Mutational analysis of a minibinder against the RutC family protein UK114

A site built from loops asks a binder to satisfy exposed backbone groups while also covering the hydrophobic side chains between them. The site studied here, on the RutC family protein UK114 from Neoptera, posed this problem with a surface of proline, valine, leucine and methionine interspersed with charged and amide side chains.

Target sequence: MTAHWQTTVHFRSGDHQHRQHALRRQQPGLEEQTAARTSTDMSKIIKKIIKTPLAAAPVAPYNQAVVAGNTVYCSGMLGVNKDTMQLVPGGTVAQAREAFINLRHVLEASGSSFEKVVKMTVLLQNLDDFKDVNEVYKEFFKQPYPARTAYQVARLPMNAAIEMEAVALVGEVQIVE

Starting minibinder, 77 residues: ELTPEQKERVKKAAGVRAMMFDPDDPENFGDFSPEEREQYREITAGPANAESMAAYLALSPDVQDRLEAIWERDYLQ

Predicted starting complex, target first:
Amino acid sequence: MTAHWQTTVHFRSGDHQHRQHALRRQQPGLEEQTAARTSTDMSKIIKKIIKTPLAAAPVAPYNQAVVAGNTVYCSGMLGVNKDTMQLVPGGTVAQAREAFINLRHVLEASGSSFEKVVKMTVLLQNLDDFKDVNEVYKEFFKQPYPARTAYQVARLPMNAAIEMEAVALVGEVQIVE
Amino acid sequence: ELTPEQKERVKKAAGVRAMMFDPDDPENFGDFSPEEREQYREITAGPANAESMAAYLALSPDVQDRLEAIWERDYLQ
Repeated sequence: MTAHWQTTVHFRSGDHQHRQHALRRQQPGLEEQTAARTSTDMSKIIKKIIKTPLAAAPVAPYNQAVVAGNTVYCSGMLGVNKDTMQLVPGGTVAQAREAFINLRHVLEASGSSFEKVVKMTVLLQNLDDFKDVNEVYKEFFKQPYPARTAYQVARLPMNAAIEMEAVALVGEVQIVE
Repeated sequence: ELTPEQKERVKKAAGVRAMMFDPDDPENFGDFSPEEREQYREITAGPANAESMAAYLALSPDVQDRLEAIWERDYLQ
């Protein structure tokens, strides 16, 4: 059972109501939000930075994911092994699988999962790989599938064969058909 | 398994590779010789796999330091 966070915070002095502190919801992501609130201005919107050592570390100006409200925005994942920081051998299919593994860890660190992904974007160096990539994709996604855009690009970072990003939900999800 | 020092070296190399620097850009490569720029271009033409990363790490220490400085400037601030 997750307790509903009562949400009211107030401050009662002066003409500019210094608003009393709002309590945050007590969902799994809410525990992290609660920790963030101990260090933040409660009158501000929370932007939670996600960092996990279980996925390839950022080596450019980005974070692995950012959570805003009930939504996680994942950075593009490459088929990079987190320990060697190199693209895995085996071409597009192997890089796709490793990128999904990186994405899985980032989603989990964000309080989400593949089942909660609402949008995938898949960038390919060569669209001729699309059928093989779709077979890997089905190893990680089951019906109902998220929305998806996929297309060929001129070049990817590290000259990778594939990059993918997700937008996903945090919390309990009810599917309505 | 990599030591902490080896992990740091590999991370810096990965960072340089991820930035996709243009070896003809004088802001970044103005103090590189034509030969050094061509070495970088050749090493970075393909995917950042084990072979090309090993070739990168075999560049002279001075060349690697200059490339890392560009990466650190652009990535870290």

All structures were predicted, and every change in binding was computed from them rather than measured. Each round mutated the running best, initially the starting design.

In round 1, V10N was predicted to be beneficial for binding, and the variant became the running best. In the binder's first helix, Val10 had rested against target Thr84 and Met85. Asn10 kept that packing and added a hydrogen bond to the backbone of target Asp83, which probably explained the gain. Binder Leu2 also settled against Asp83 and binder Lys7 formed a salt bridge with it, while binder Met20 left target Pro157.

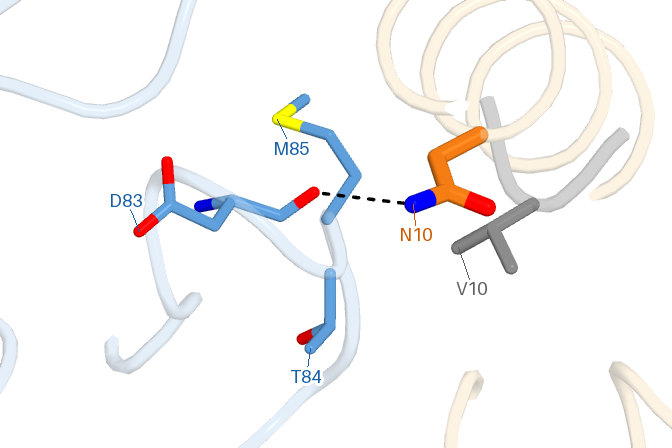
V10N beside target Asp83, Thr84 and Met85, with the old side chain gray, the new one orange and target residues blue. Throughout, dashed lines are the polar contacts of just the one model drawn; the text goes by what most predictions agree on, which may be fewer bonds.

In round 2, the L2R/T44L variant was predicted to lose much of its affinity and was discarded. Binder Leu2 had packed against target Asp83, whereas Arg2 only grazed Asp83 and Thr84, forming no salt bridge despite its charge. In the second helix, binder position 44 kept its backbone hydrogen bond to target Asn159. The pose shifted and binder Trp71 lost its packing against target Val59, but neither mutation could be blamed alone.

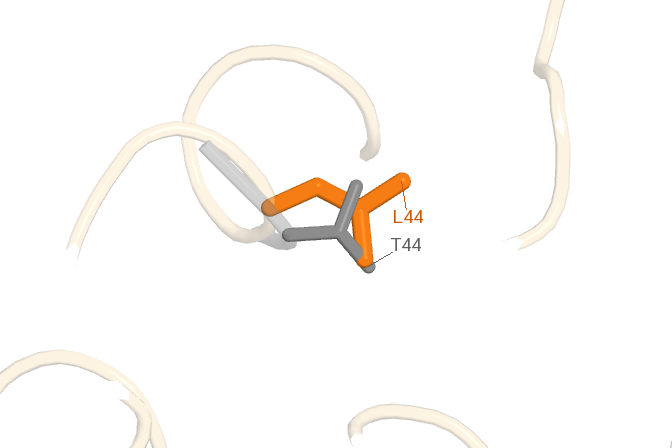
T44L, with no target residue near enough to be drawn.

With A48E in round 3, the modelled binder appeared to bind far less tightly, and the mutation was rejected. Like Ala48, Glu48 in the binder loop made backbone-to-backbone hydrogen bonds with target Leu87 and Met158 and lay against Met158. Elsewhere, binder Lys7 and Ala50 gained contacts, while Trp71 lost its packing against target Val59. A plausible cost was stripping water from a carboxylate beside hydrophobic side chains.

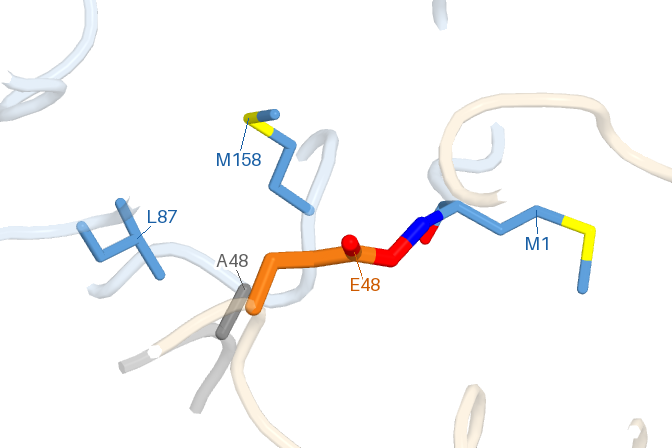
A48E with target Met1, Leu87 and Met158.

In round 4, P47D with N49Q pushed predicted binding steeply downward, and neither was kept. Binder Pro47 and Asn49 had only brushed the target, and their replacements made no lasting contact. The pose shifted, and Ala48 between them lost its backbone bonds to target Leu87 and Met158 along with its packing. One or both flanking residues may therefore have held the loop in shape.

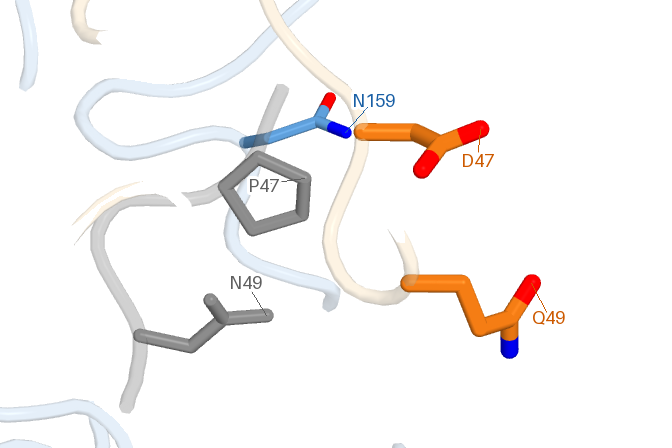
P47D and N49Q near target Asn159, with the earlier binder superimposed on the new pose.

Binding, given N49L alone in round 5, was predicted to drop sharply, so the running best stood. Binder Leu49 gave up the faint contact with target Gln86 and Leu87. Backbone hydrogen bonds also disappeared from binder Thr44 to target Asn159, and from binder Ala48 to target Leu87 and Met158. Asparagine often stabilizes turns by bonding to nearby backbone, a role that leucine could not have filled.

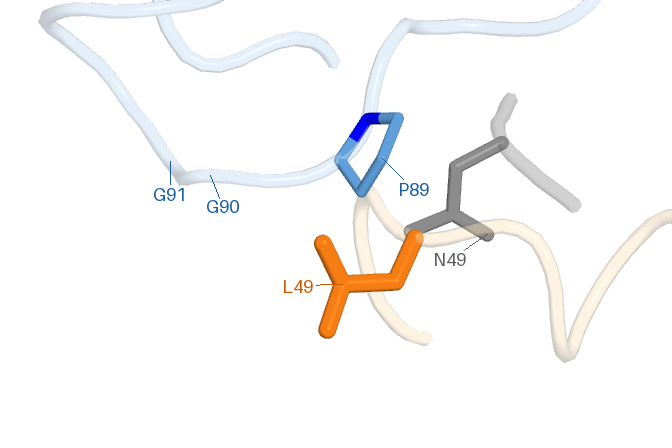
N49L near target Pro89, Gly90 and Gly91, with the earlier binder superimposed on the new pose.

Applied together in round 6, N10S and A48L were predicted to be roughly neutral and were not adopted. The shorter binder Ser10 lost the bond to target Asp83 and most of its packing, and Leu2 also left Asp83. Binder Leu48 preserved the contacts with target Leu87 and Met158, while binder Lys11, Met20 and Ala50 gained contacts with target Val59, Pro157 and Gln86, respectively. Gains may have offset losses. The accommodation of leucine suggested that charge, more than size, had counted against Glu48.

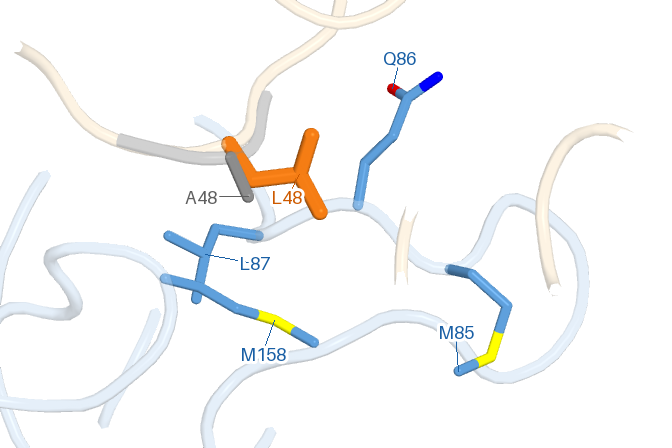
A48L with target Met85, Gln86, Leu87 and Met158.

In round 7, the P47W variant was computed to lose affinity and was set aside. Where binder Pro47 had made only glancing contact, Trp47 packed against target Leu87, Gly91 and Asn159 and hydrogen-bonded to the Asn159 backbone. These added contacts did not explain the loss. Proline's restraint of the loop may have been worth more than the extra surface.

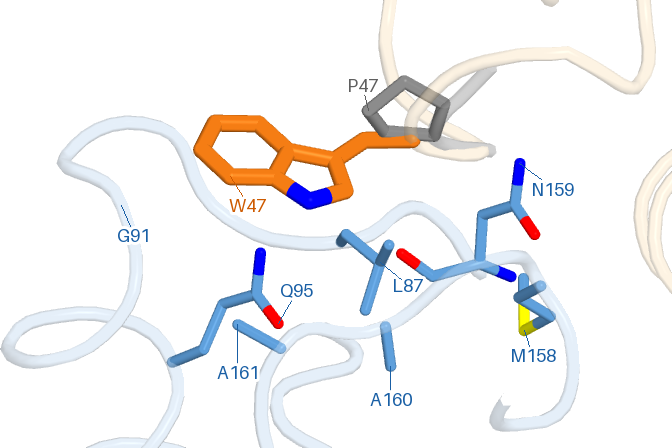
P47W with target Leu87, Gly91, Gln95, Met158 and Asn159.

With N49G and Y75I in round 8, the binder appeared in the model to bind far less tightly, and the pair was dropped. Tyr75, in the binder's fourth helix, had covered target Val59, Ala60 and Pro61. The variant could not be placed reliably, so its contacts were unknown. A loop loosened by glycine would fit the earlier losses at position 49, although removing the aromatic ring could also have contributed.

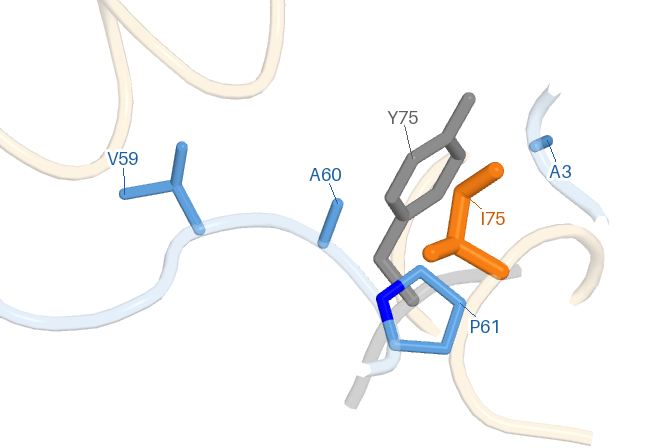
Y75I near target Val59, Ala60 and Pro61, with the variant superimposed on the earlier pose.

In round 9, N10D moved predicted binding downward, and Asn10 was retained. Binder Asp10 lost the hydrogen bond to the target Asp83 backbone and scarcely reached Thr84 and Met85. Binder Leu2 and Lys7 lost their hold on Asp83, although Ala50 gained a backbone bond to target Gln86. Aspartate resembles asparagine in shape but lacks its donor group, and its charge was probably repelled by Asp83.

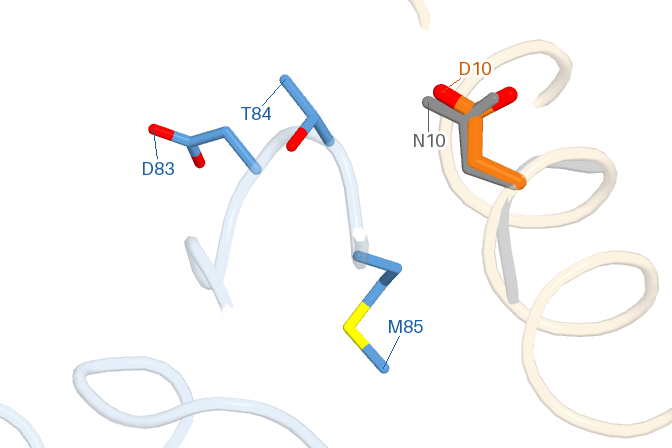
N10D beside target Asp83, Thr84 and Met85, with the earlier binder superimposed on the new pose.

Binding, given L2F and M53A in round 10, was predicted to rise, and this variant became the running best. Near the binder's amino terminus, Phe2 extended the packing of Leu2 from target Asp83 to Thr84 as well. In the third helix, binder Ala53 still met target Gln86, as methionine had. A broader ring and the removal of a flexible side chain could each have helped, but their effects were not separated.

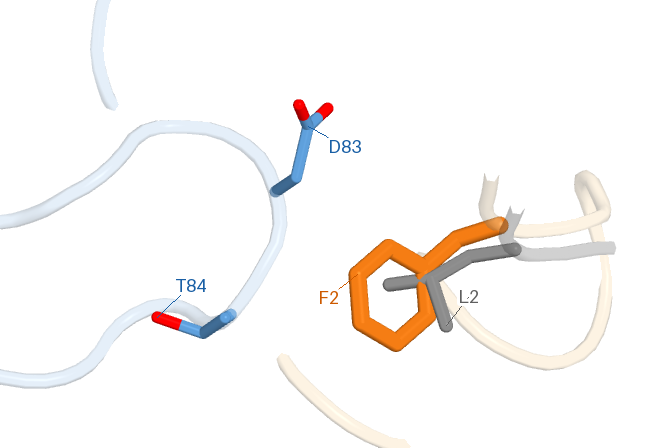
L2F with target Asp83 and Thr84.

In round 11, T44Y with Y75I was predicted to be detrimental and was not carried forward. Binder Tyr44 kept the backbone bond to target Asn159, and Ile75 lay against target Ala60 and Pro61, as Tyr75 did in the running best. Binder Ala50 gained a backbone bond to target Gln86. The contacts thus gave no clear reason for the decline.

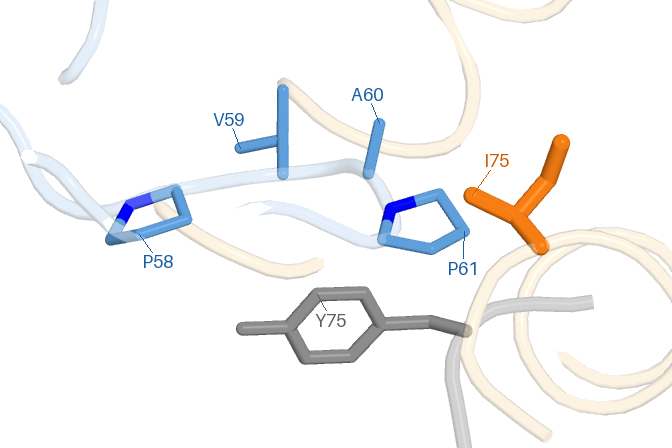
Y75I with target Pro58, Val59, Ala60 and Pro61.

In round 12, the A18Y/N28L variant was predicted to keep about the affinity of the running best, which it did not replace. In the binder's first helix, Ala18 had hardly reached the target, whereas Tyr18 packed against target Val59, Ala60, Leu78, Pro157 and Met158. Binder loop position 28 made no stable contact before or after. Binder Lys11 moved from target Ala57 to Val59, Met20 regained target Pro157, and Lys7 no longer sat near the like charge of target Lys82. The broader contact brought no evident net benefit.

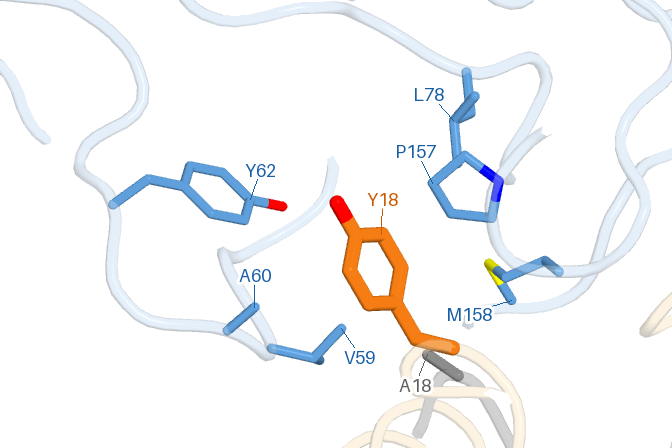
A18Y with target Val59, Ala60, Tyr62, Leu78, Pro157 and Met158.

With K7E and G15P in round 13, the modelled binder appeared to bind much less tightly and was discarded. Binder Lys7 had formed a salt bridge with target Asp83, and Gly15 had skimmed target Val59. No dependable pose emerged for the variant. Glutamate might have been repelled by Asp83, and proline might have disrupted the first helix, but neither was tested alone.

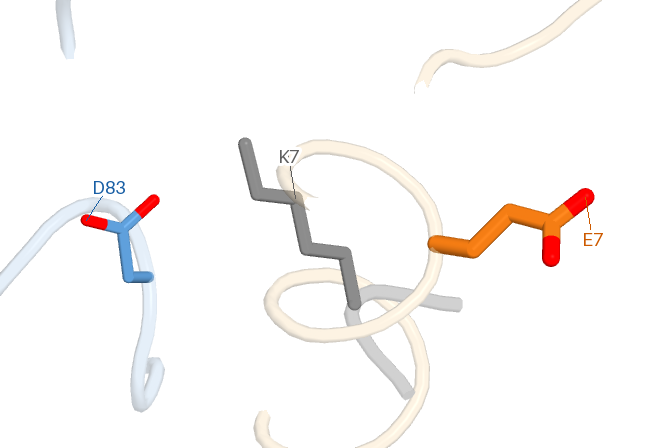
K7E near target Asp83, with the variant superimposed on the earlier pose.

In round 14, A18Y with M19I drove predicted binding far downward, leaving the running best unchanged. Met19, in a binder loop, had made no persistent target contact, and the variant's placement was too uncertain to interpret. Because Tyr18 had been tolerated alongside N28L, suspicion fell on the branched Ile19, or its combination with Tyr18, distorting the end of the first helix.

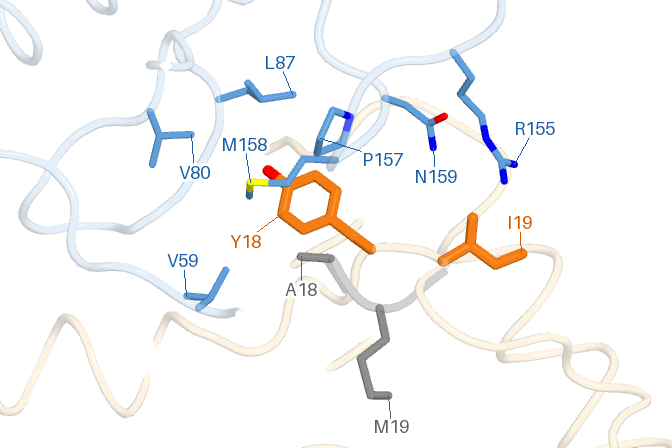
A18Y and M19I near target Val59, Arg155, Pro157 and Met158, with the variant superimposed on the earlier pose.

Binding, given N49T in round 15, was predicted to fall greatly, and the mutation was rejected. Binder Thr49 brushed target Gln86 and Leu87 just as Asn49 had, so the contacts did not account for the result. Since even a small polar replacement fared poorly, the loop may have depended on the particular geometry of asparagine.

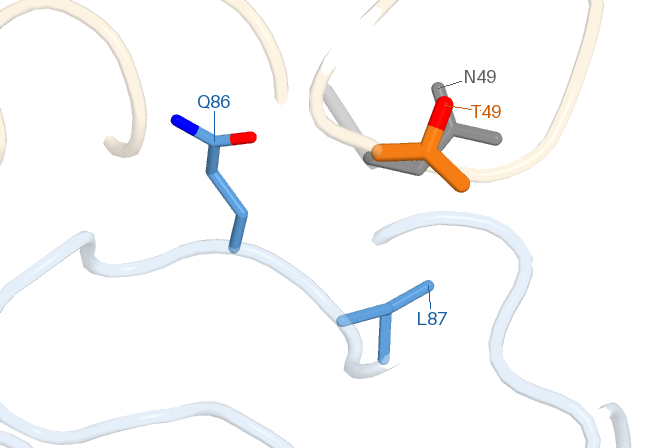
N49T with target Gln86 and Leu87.

The best design overall came from round 10. It carried L2F, V10N and M53A and was predicted to bind far better than the starting design.

Final sequence: EFTPEQKERNKKAAGVRAMMFDPDDPENFGDFSPEEREQYREITAGPANAESAAAYLALSPDVQDRLEAIWERDYLQ

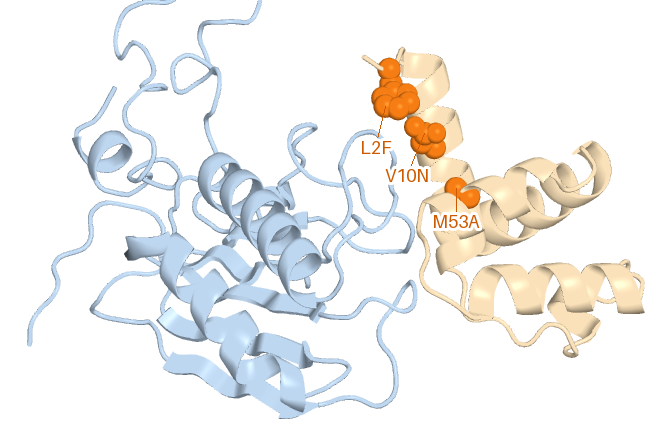
The final complex, with the target pale blue, the binder pale orange and the side chains changed by L2F, V10N and M53A as orange spheres.

Taken together, the predictions favored a binder that engaged the backbone of the target's loops. At target Asp83 to Met85, they favored a neutral hydrogen-bond donor, binder Asn10, accompanied by the positive Lys7 and by packing from Phe2 and Ala14. Phe2 was favored jointly with the small Ala53 against target Gln86. Binder Thr44, Gly46 and Ala48 bonded through their backbone to the patch formed by target Leu87, Met158 and Asn159. This stretch fared best with Pro47, Asn49 and a nonpolar side chain at position 48. The aromatic binder residues Trp71 and Tyr75 covered target Val59 to Pro61, while binder Lys11 and Met20 lay against target Ala57 and Arg155.

The predictions disfavored negative charge at binder positions 10 and 48, tryptophan at 47 and every variant that replaced Asn49. With less certainty about the individual causes, they also disfavored L2R/T44L, T44Y/Y75I, K7E/G15P and A18Y/M19I. Preserving the residues around the backbone hydrogen bonds appeared to matter more for predicted binding than adding bulky side chains to enlarge the interface.